# Fitting a nanobody to the helical face of a carrier domain

A binder at this site has to cover exposed nonpolar side chains on a helix while accommodating the charges and loop backbone around them. The target is a carrier domain-containing protein from Actinomycetes, and the binder is a nanobody. All structures and outcomes here come from a model's predictions, and none is measured.

Target sequence: MTDRETLAGRQTPAGRETPAGDALDERFVELLRGVLPAAKRAEPITPDLDLKAAGLDSMATIELLLRLENAYRVTLPDSALNGRTFATPAAVWSAVEEQREA

Starting nanobody: EVQLVESGGGLVQPGGSLRLSCAASGFTFSDFDFSWVRQAPGKGLEWIGRIDNGGSTSYNPSLKSLVTISRDNSKNTLYLQMNSLRAEDTATYYCATASEDEETDKLTIYWGQGTTVTVSS

A model of the two together, with the target as the first chain:
Amino acid sequence: MTDRETLAGRQTPAGRETPAGDALDERFVELLRGVLPAAKRAEPITPDLDLKAAGLDSMATIELLLRLENAYRVTLPDSALNGRTFATPAAVWSAVEEQREA
Amino acid sequence: EVQLVESGGGLVQPGGSLRLSCAASGFTFSDFDFSWVRQAPGKGLEWIGRIDNGGSTSYNPSLKSLVTISRDNSKNTLYLQMNSLRAEDTATYYCATASEDEETDKLTIYWGQGTTVTVSS
């Protein structure tokens, strides 16, 4: 295994499925875009985007939480209400998916 | 201790207006941002809007024409003005704020007990 081929396999496999963002649901991305400041809403929302740096403050987190719970009919447990969960789109989505599977 | 107490709810006829209040204590009110949230009977929580510590507001687009959020830092009080009320606006209305504990990274959301608005003939 070489670093380049391992990274290429994770980043750009020979298949033509979708780019690195194929794990993020479009509905989820649009909800997330709606709670960020207007100046940041044109920027790409990648799975590793630093949400705090993009402007996700505590009030935007409340809005996002409520919109996600309504859209996906889940309830995030108190243990998920922390800065790690809301650090990146991937972390938020993982918390939602975990509750959908439960 | 942090305390939020909503008031001003009650029975109102369709088309009417109502102003809700949220009295806050136990923290420096002017440093915090606030949200209004509601829950209709049998439904989930619905975000209404927010107001930051500088007075700038943002609203749920579906409610933007019906509501106005304001604050009076000298009275430690947050307000929600609602106009043109309809039966579907029947709900318990809550104010909320949040804090993060820098040591534990925990996000705590503080809710009031709620005040109930019933829109009915």
């Amino acid at each position: 295994m070489t670093d380049r081929e391992t990274l290429a396999g994770r980043q750009t496999p020979a298949g033509r499925e979708t780019p690195a963002g194929d794990a993020l649901d479009e509905r989820f991305v649009e909800l997330l875009r709606g709670v960020l400041p207007a100046a940041k809403r044109a920027e790409p929302i990648t799975p590793d985007l630093d949400l705090k740096a993009a402007g996700l403050d505590s009030m935007a987190t409340i809005e996002l939480l409520l919109r996600l719970e309504n859209a996906y009919r889940v309830t995030l447990p108190d243990s998920a209400l922390n800065g790690r969960t809301f650090a990146t789109p991937a972390a938020v989505w993982s918390a939602v998916e975990e509750q959908r599977e439960a | 201790e942090v305390q939020l107490v909503e008031s001003g709810g009650g029975l109102v006829q369709p088309g009417g207006s109502l102003r809700l209040s949220c009295a806050a204590s136990g923290f420096t009110f002017s440093d915090f941002d606030f949200s209004w949230v509601r829950q209709a009977p049998g439904k989930g929580l619905e975000w209404i809007g927010r107001i930051d510590n500088g007075g700038s507001t943002s609203y749920n687009p579906s409610l933007k024409s019906l509501v106005t959020i304001s604050r009076d830092n000298s009275k430690n009080t947050l307000y929600l003005q609602m106009n043109s009320l309809r039966a579907e606006d029947t709900a318990t209305y809550y104010c909320a704020t949040a804090s993060e504990d820098e040591e534990t990274d925990k996000l705590t959301i503080y809710w009031g007990q709620g005040t109930t608005v019933t829109v009915s003939s």

Numbering runs sequentially along each chain and follows no antibody scheme. Initially, binder framework residues V37, L45 and W47 cover target L66, while binder R50 and E100 form salt bridges with target D57 and K52, respectively. CDR3 also pairs with the backbone of a target loop. Each round mutates the template, the best design so far.

## 1. L107M

Binder L107, in CDR3, rests against target T61 and shares a backbone hydrogen bond with target L81. Methionine is predicted to be harmless but brings no gain, so the template stands. It keeps both contacts and adds packing against L81, suggesting that a flexible nonpolar chain can substitute for leucine.

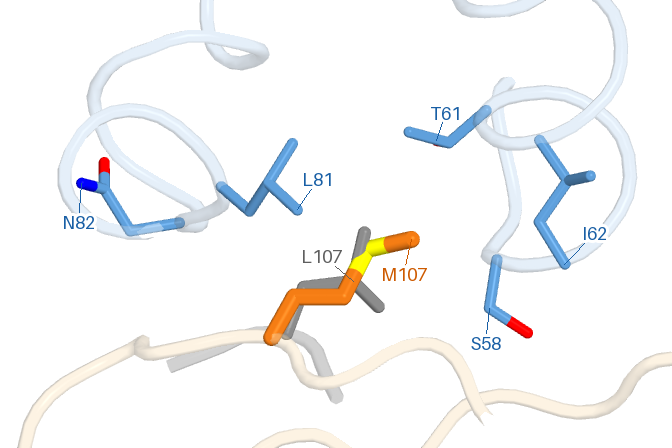
L107M near target T61 and L81, with the old side chain gray, the new one orange and target residues blue. Throughout, dashed lines are the polar contacts of just the one model drawn; the text goes by what most predictions agree on, which may be fewer bonds.

## 2. L107W

Tryptophan replaces the same leucine beside target T61. Predicted affinity decreases sharply, and leucine stays. The model cannot place this variant reliably; the rigid double ring may be too large for the space.

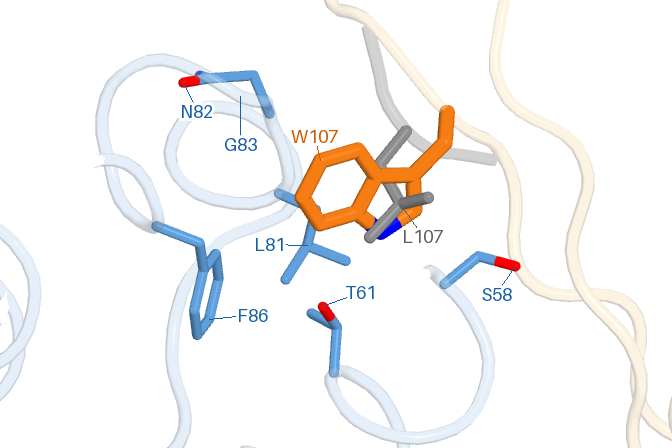
L107W beside target T61, L81 and F86.

## 3. A98D

Binder A98, in CDR3, grazes target S58, M59 and I62. Aspartate is predicted to destabilize the complex greatly and is dropped. No dependable structure emerges, but burying a carboxylate near nonpolar side chains is probably costly.

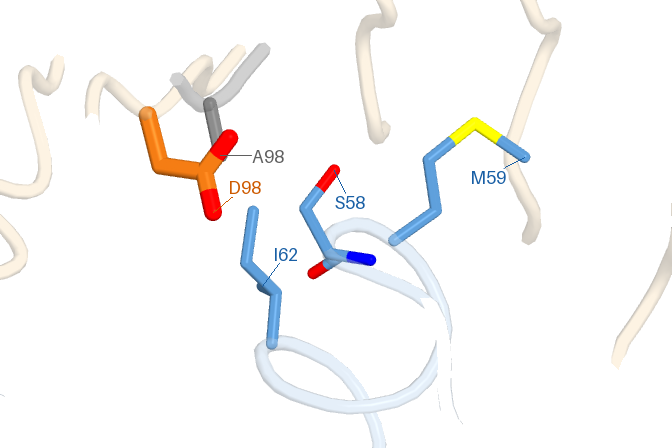
A98D facing target S58, M59 and I62.

## 4. D33H+D105G

Binder D33, in CDR1, contacts target M59 near the like-charged D57. Binder D105, in CDR3, lies against target G83 and hydrogen-bonds to the G83 and R84 backbone. By the model, the double mutant is far less likely to bind, and it is discarded. Its placement is uncertain. Glycine may loosen CDR3 and forfeit side-chain hydrogen bonds, though either mutation could be responsible.

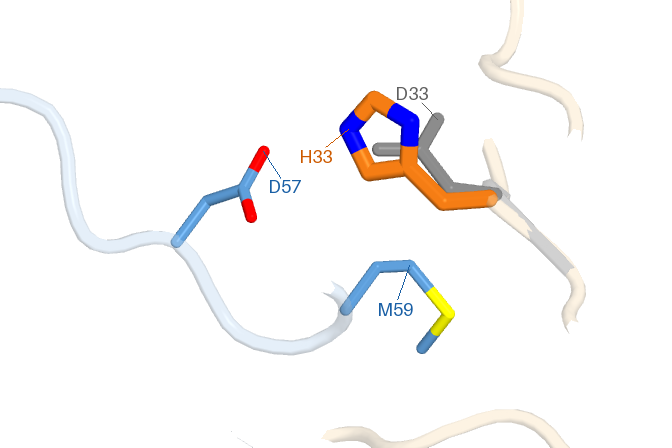
D33H near target D57 and M59, with the variant superimposed on the template's pose.

## 5. R50S+I109L

Binder R50, in CDR2, pairs with target D57 and contacts M59, while binder I109, in CDR3, meets target I62. Predicted affinity decreases, so neither mutation is kept. S50 retains M59 but loses the salt bridge. L109 touches target I62 and L81, and binder L107 gains target N82 and F86. The extra packing may not repay the lost charge pair.

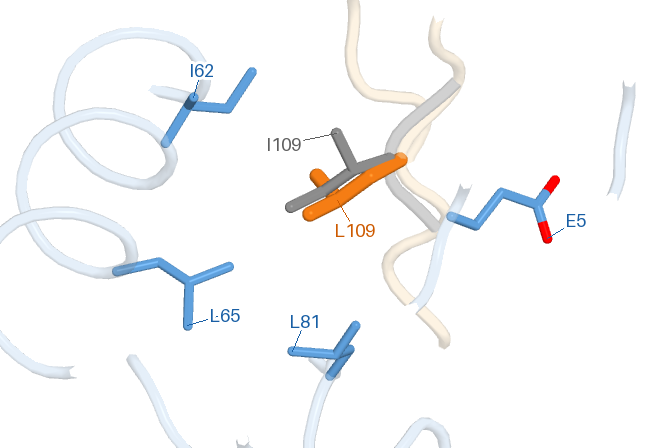
I109L near target I62, L65 and L81, with the old binder superimposed on the new pose.

## 6. A98S

Serine adds a hydroxyl to the binder alanine bordering target S58, M59 and I62. The mutation is predicted to be harmful and is set aside. With the pose unresolved, one can only infer that a polar group suits this spot poorly.

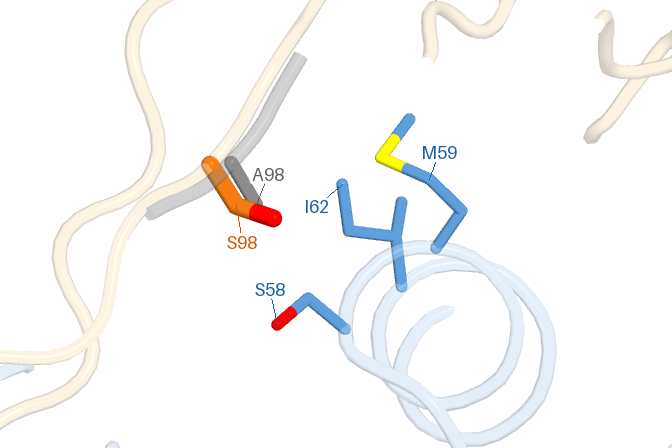
A98S beside target S58, M59 and I62.

## 7. K106L+L107Q

Binder K106, in CDR3, brushes target L81 and N82, and its neighbor L107 contacts target T61. The pair is predicted to destabilize the complex severely, leaving the template unchanged. There is no reliable pose. Glutamine may be too polar to replace leucine, but its effect is not isolated.

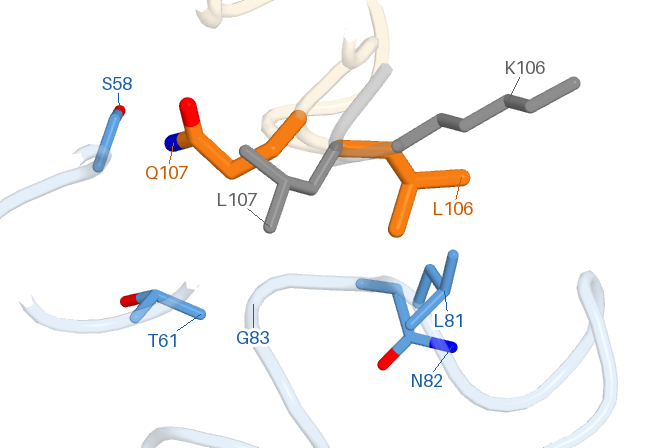
K106L+L107Q near target T61, L81 and N82.

## 8. A98G

Glycine removes the binder methyl group near target S58, M59 and I62. Predicted affinity decreases steeply, so alanine remains. The model settles on no clear arrangement. Alongside the aspartate and serine results, this suggests that alanine supplies a small nonpolar filling and perhaps restrains the loop.

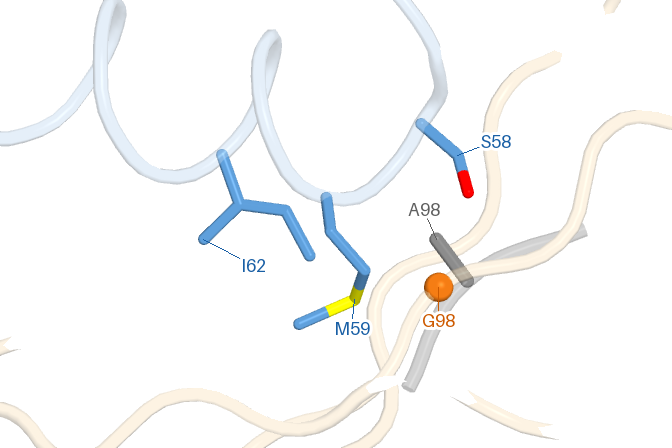
A98G opposite target S58, M59 and I62.

## 9. D33H+N53D

Binder D33 adjoins target D57 and M59, whereas binder N53, in CDR2, has no consistent partner. Together the mutations are predicted to be harmful, and both are dropped. The uncertain pose offers no explanation, although removing an apparent charge repulsion evidently guarantees no gain.

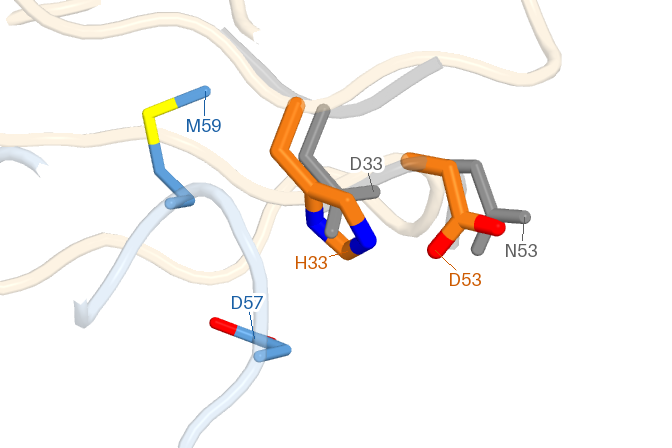
D33H+N53D with target D57 and M59.

## 10. T97V

Binder T97, in CDR3, makes glancing contact with target M59 and I62. With the similarly shaped valine, the nanobody is less likely to bind, by the model, and threonine stays. Those light contacts persist, and binder A98 now meets target S58, so the contacts do not explain the loss.

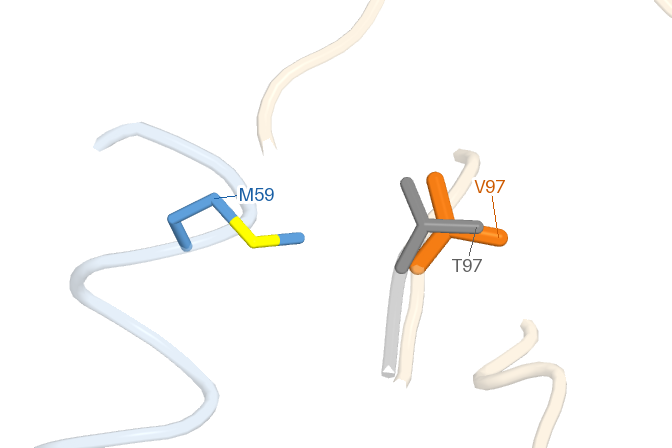
T97V near target M59.

## 11. S35G+L107V

Binder S35, in CDR1, skims target M59, while binder L107 engages target T61 and L81. The combination is predicted to be helpful and becomes the template. G35 stays near M59. V107 keeps the backbone bond but trades T61 for packing against target L81 and N82. Binder W47 gains contacts with target M59 and I62 and a hydrogen bond to E63, possibly because glycine leaves room. This round alone cannot apportion credit.

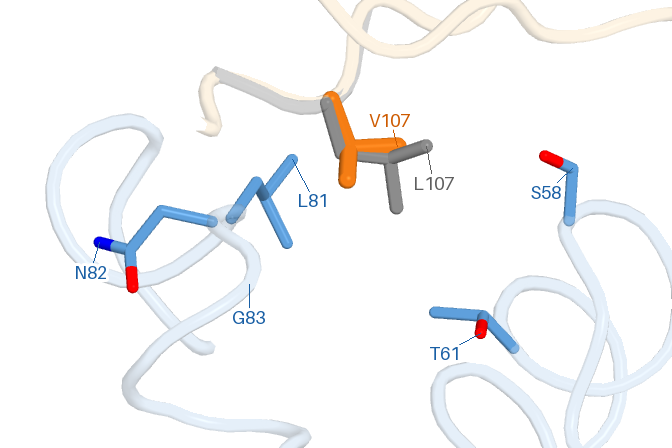
L107V among target T61, L81 and N82.

## 12. V107L

Leucine returns in place of the binder valine lying against target L81 and N82. Predicted affinity increases greatly, and this becomes the template. L107 recovers target T61, probably through its longer reach. Only S35G now separates the template from the start, which credits the previous gain to glycine.

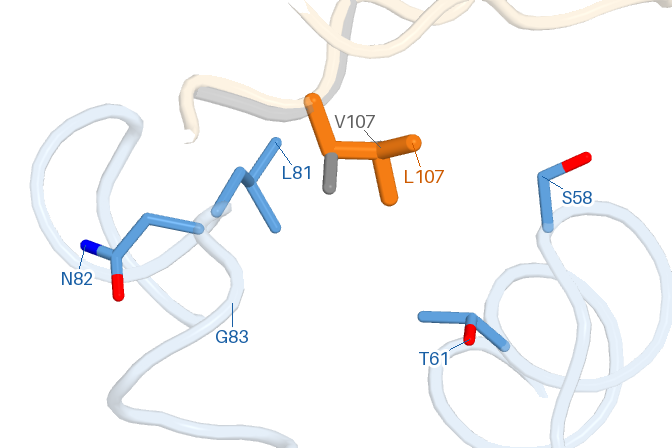
V107L among target T61, L81 and N82.

## 13. K106T+L107I

Binder K106 lightly touches target D78, L81 and N82, with binder L107 again on target T61. These mutations are predicted to destabilize the complex and are not retained. T106 loses D78, and I107 exchanges T61 for packing on L81 and N82. The resemblance to valine suggests that β-branching is unfavorable, though T106 may contribute.

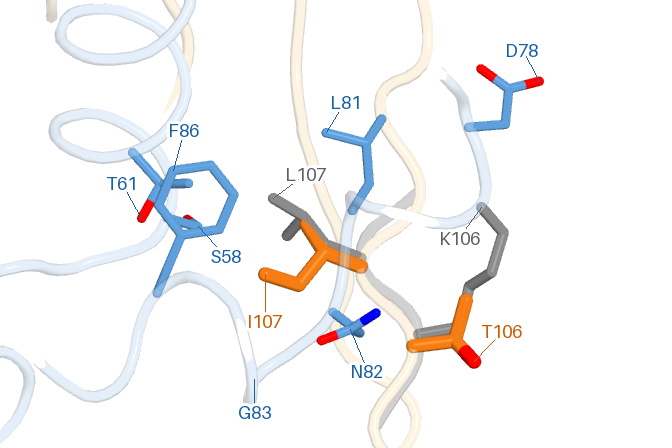
K106T+L107I near target T61, D78, L81 and N82.

## 14. R50K+A96P

Binder R50 bridges to target D57 and contacts M59, which binder A96 in CDR3 only grazes. Predicted affinity is essentially unchanged, and the template stands. K50 and P96 preserve these contacts, consistent with positive charge mattering more than arginine's particular shape.

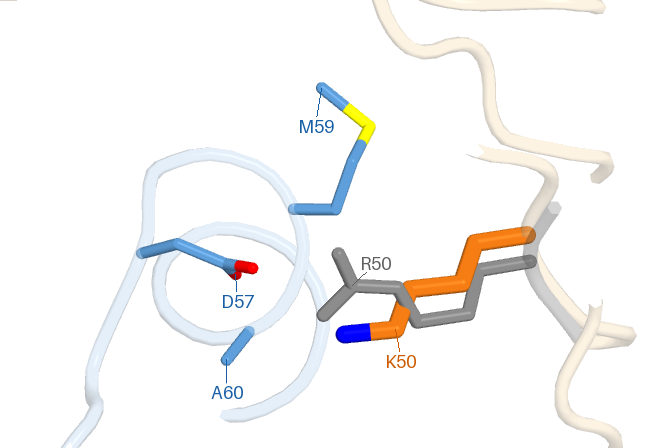
R50K beside target D57, M59 and A60.

## 15. T97I+T104N

In CDR3, binder T97 skirts target M59 and I62, and binder T104 brushes target R84. The pair is predicted to be harmful and is discarded. I97 grazes only M59, and N104 has no steady partner. Binder A98 gains packing on target I62, but binder D33 leaves M59 and binder D105 loses its backbone pairing with target G83. A shifted loop may explain the cost.

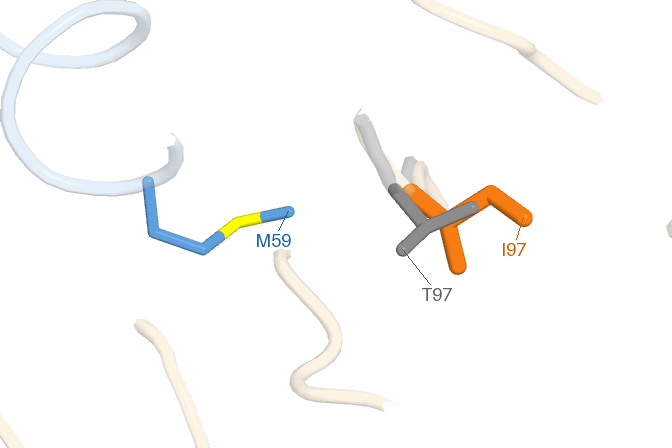
T97I next to target M59.

## 16. F34L+D105L

Binder F34, in CDR1, scarcely reaches target M59, while binder D105 bonds to target G83 and R84. By the model, this variant is less likely to bind, so the template is kept. L34 still grazes M59, and binder E100 gains a bond to the G83 backbone. L105 retains only the backbone pairing; losing the carboxylate's hydrogen bonds is a plausible cause, though F34L may share responsibility.

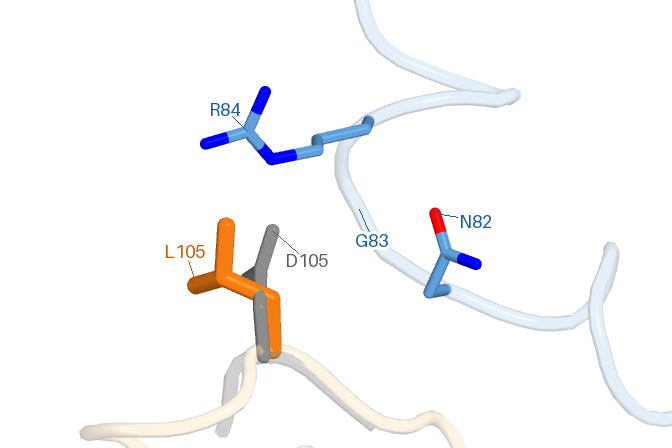
D105L alongside target N82, G83 and R84.

## 17. K106R

Binder K106 sits loosely against target D78, L81 and N82. Arginine is predicted to be harmless, without a gain to carry forward. It makes the same light contacts, as might be expected of a charge-preserving swap at the periphery.

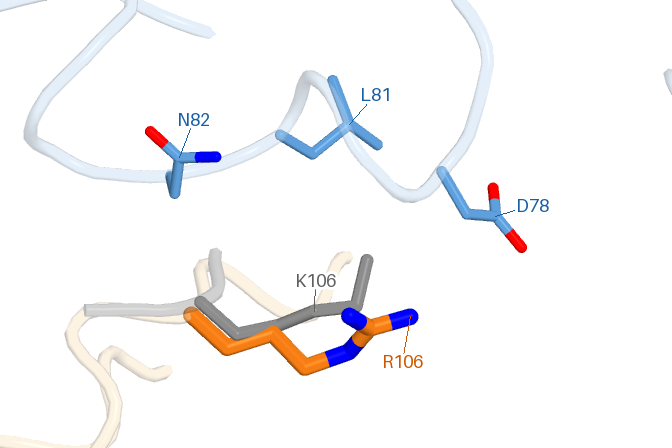
K106R near target D78, L81 and N82, with the old binder superimposed on the new pose.

## 18. L107H

Histidine replaces the binder leucine that contacts target T61 and L81. Predicted affinity decreases sharply, and leucine is retained. H107 keeps the backbone bond but lies against target N82 instead of T61, suggesting that a polar ring cannot reproduce leucine's fit.

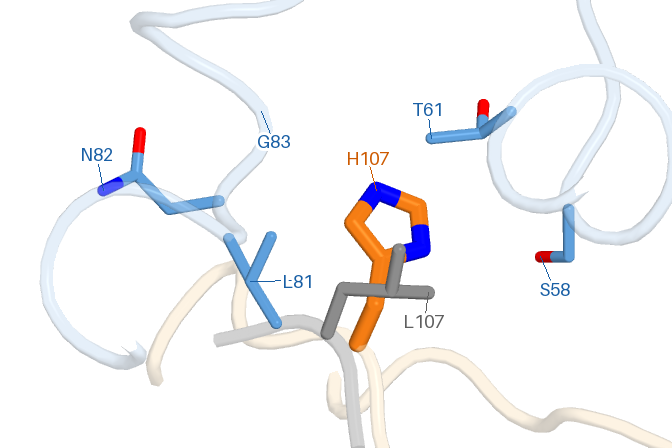
L107H near target T61, L81 and N82.

## What the target wants

The best design overall comes from round 12. It carries only S35G and is, by the model, far more likely to bind than the starting nanobody.

Final sequence: EVQLVESGGGLVQPGGSLRLSCAASGFTFSDFDFGWVRQAPGKGLEWIGRIDNGGSTSYNPSLKSLVTISRDNSKNTLYLQMNSLRAEDTATYYCATASEDEETDKLTIYWGQGTTVTVSS

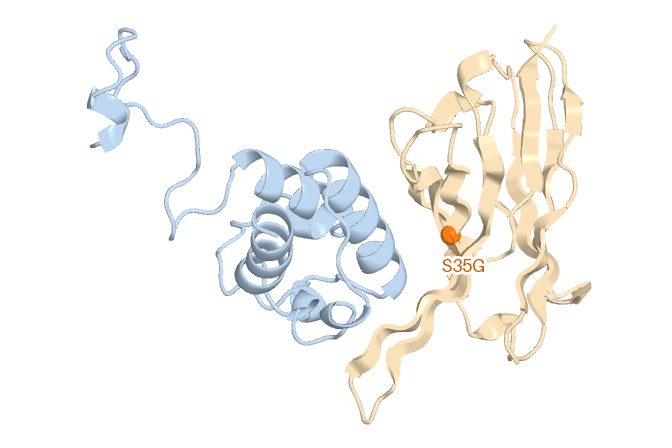
The final complex, with the target pale blue, the binder pale orange and the S35G site marked by orange spheres.

Against the target helix, the predictions favor nonpolar cover: binder V37 and L45 over target L66, binder W47 over target M59 and I62, and binder I109 on I62. Glycine is preferred at binder position 35, perhaps making room for W47, and alanine at 98.

Along the target loop, they favor leucine at binder position 107, reaching target T61 while its backbone bonds to L81; methionine is tolerated in the starting background. Paired mutations suggest keeping a positive charge at binder position 50 for target D57, and aspartate at 105 for the target G83 and R84 backbone. The salt bridge from binder E100 to target K52 persists but is untested.

The predictions argue against rings or β-branched side chains at binder position 107, glycine or polar residues at 98, and nonpolar replacements for T97.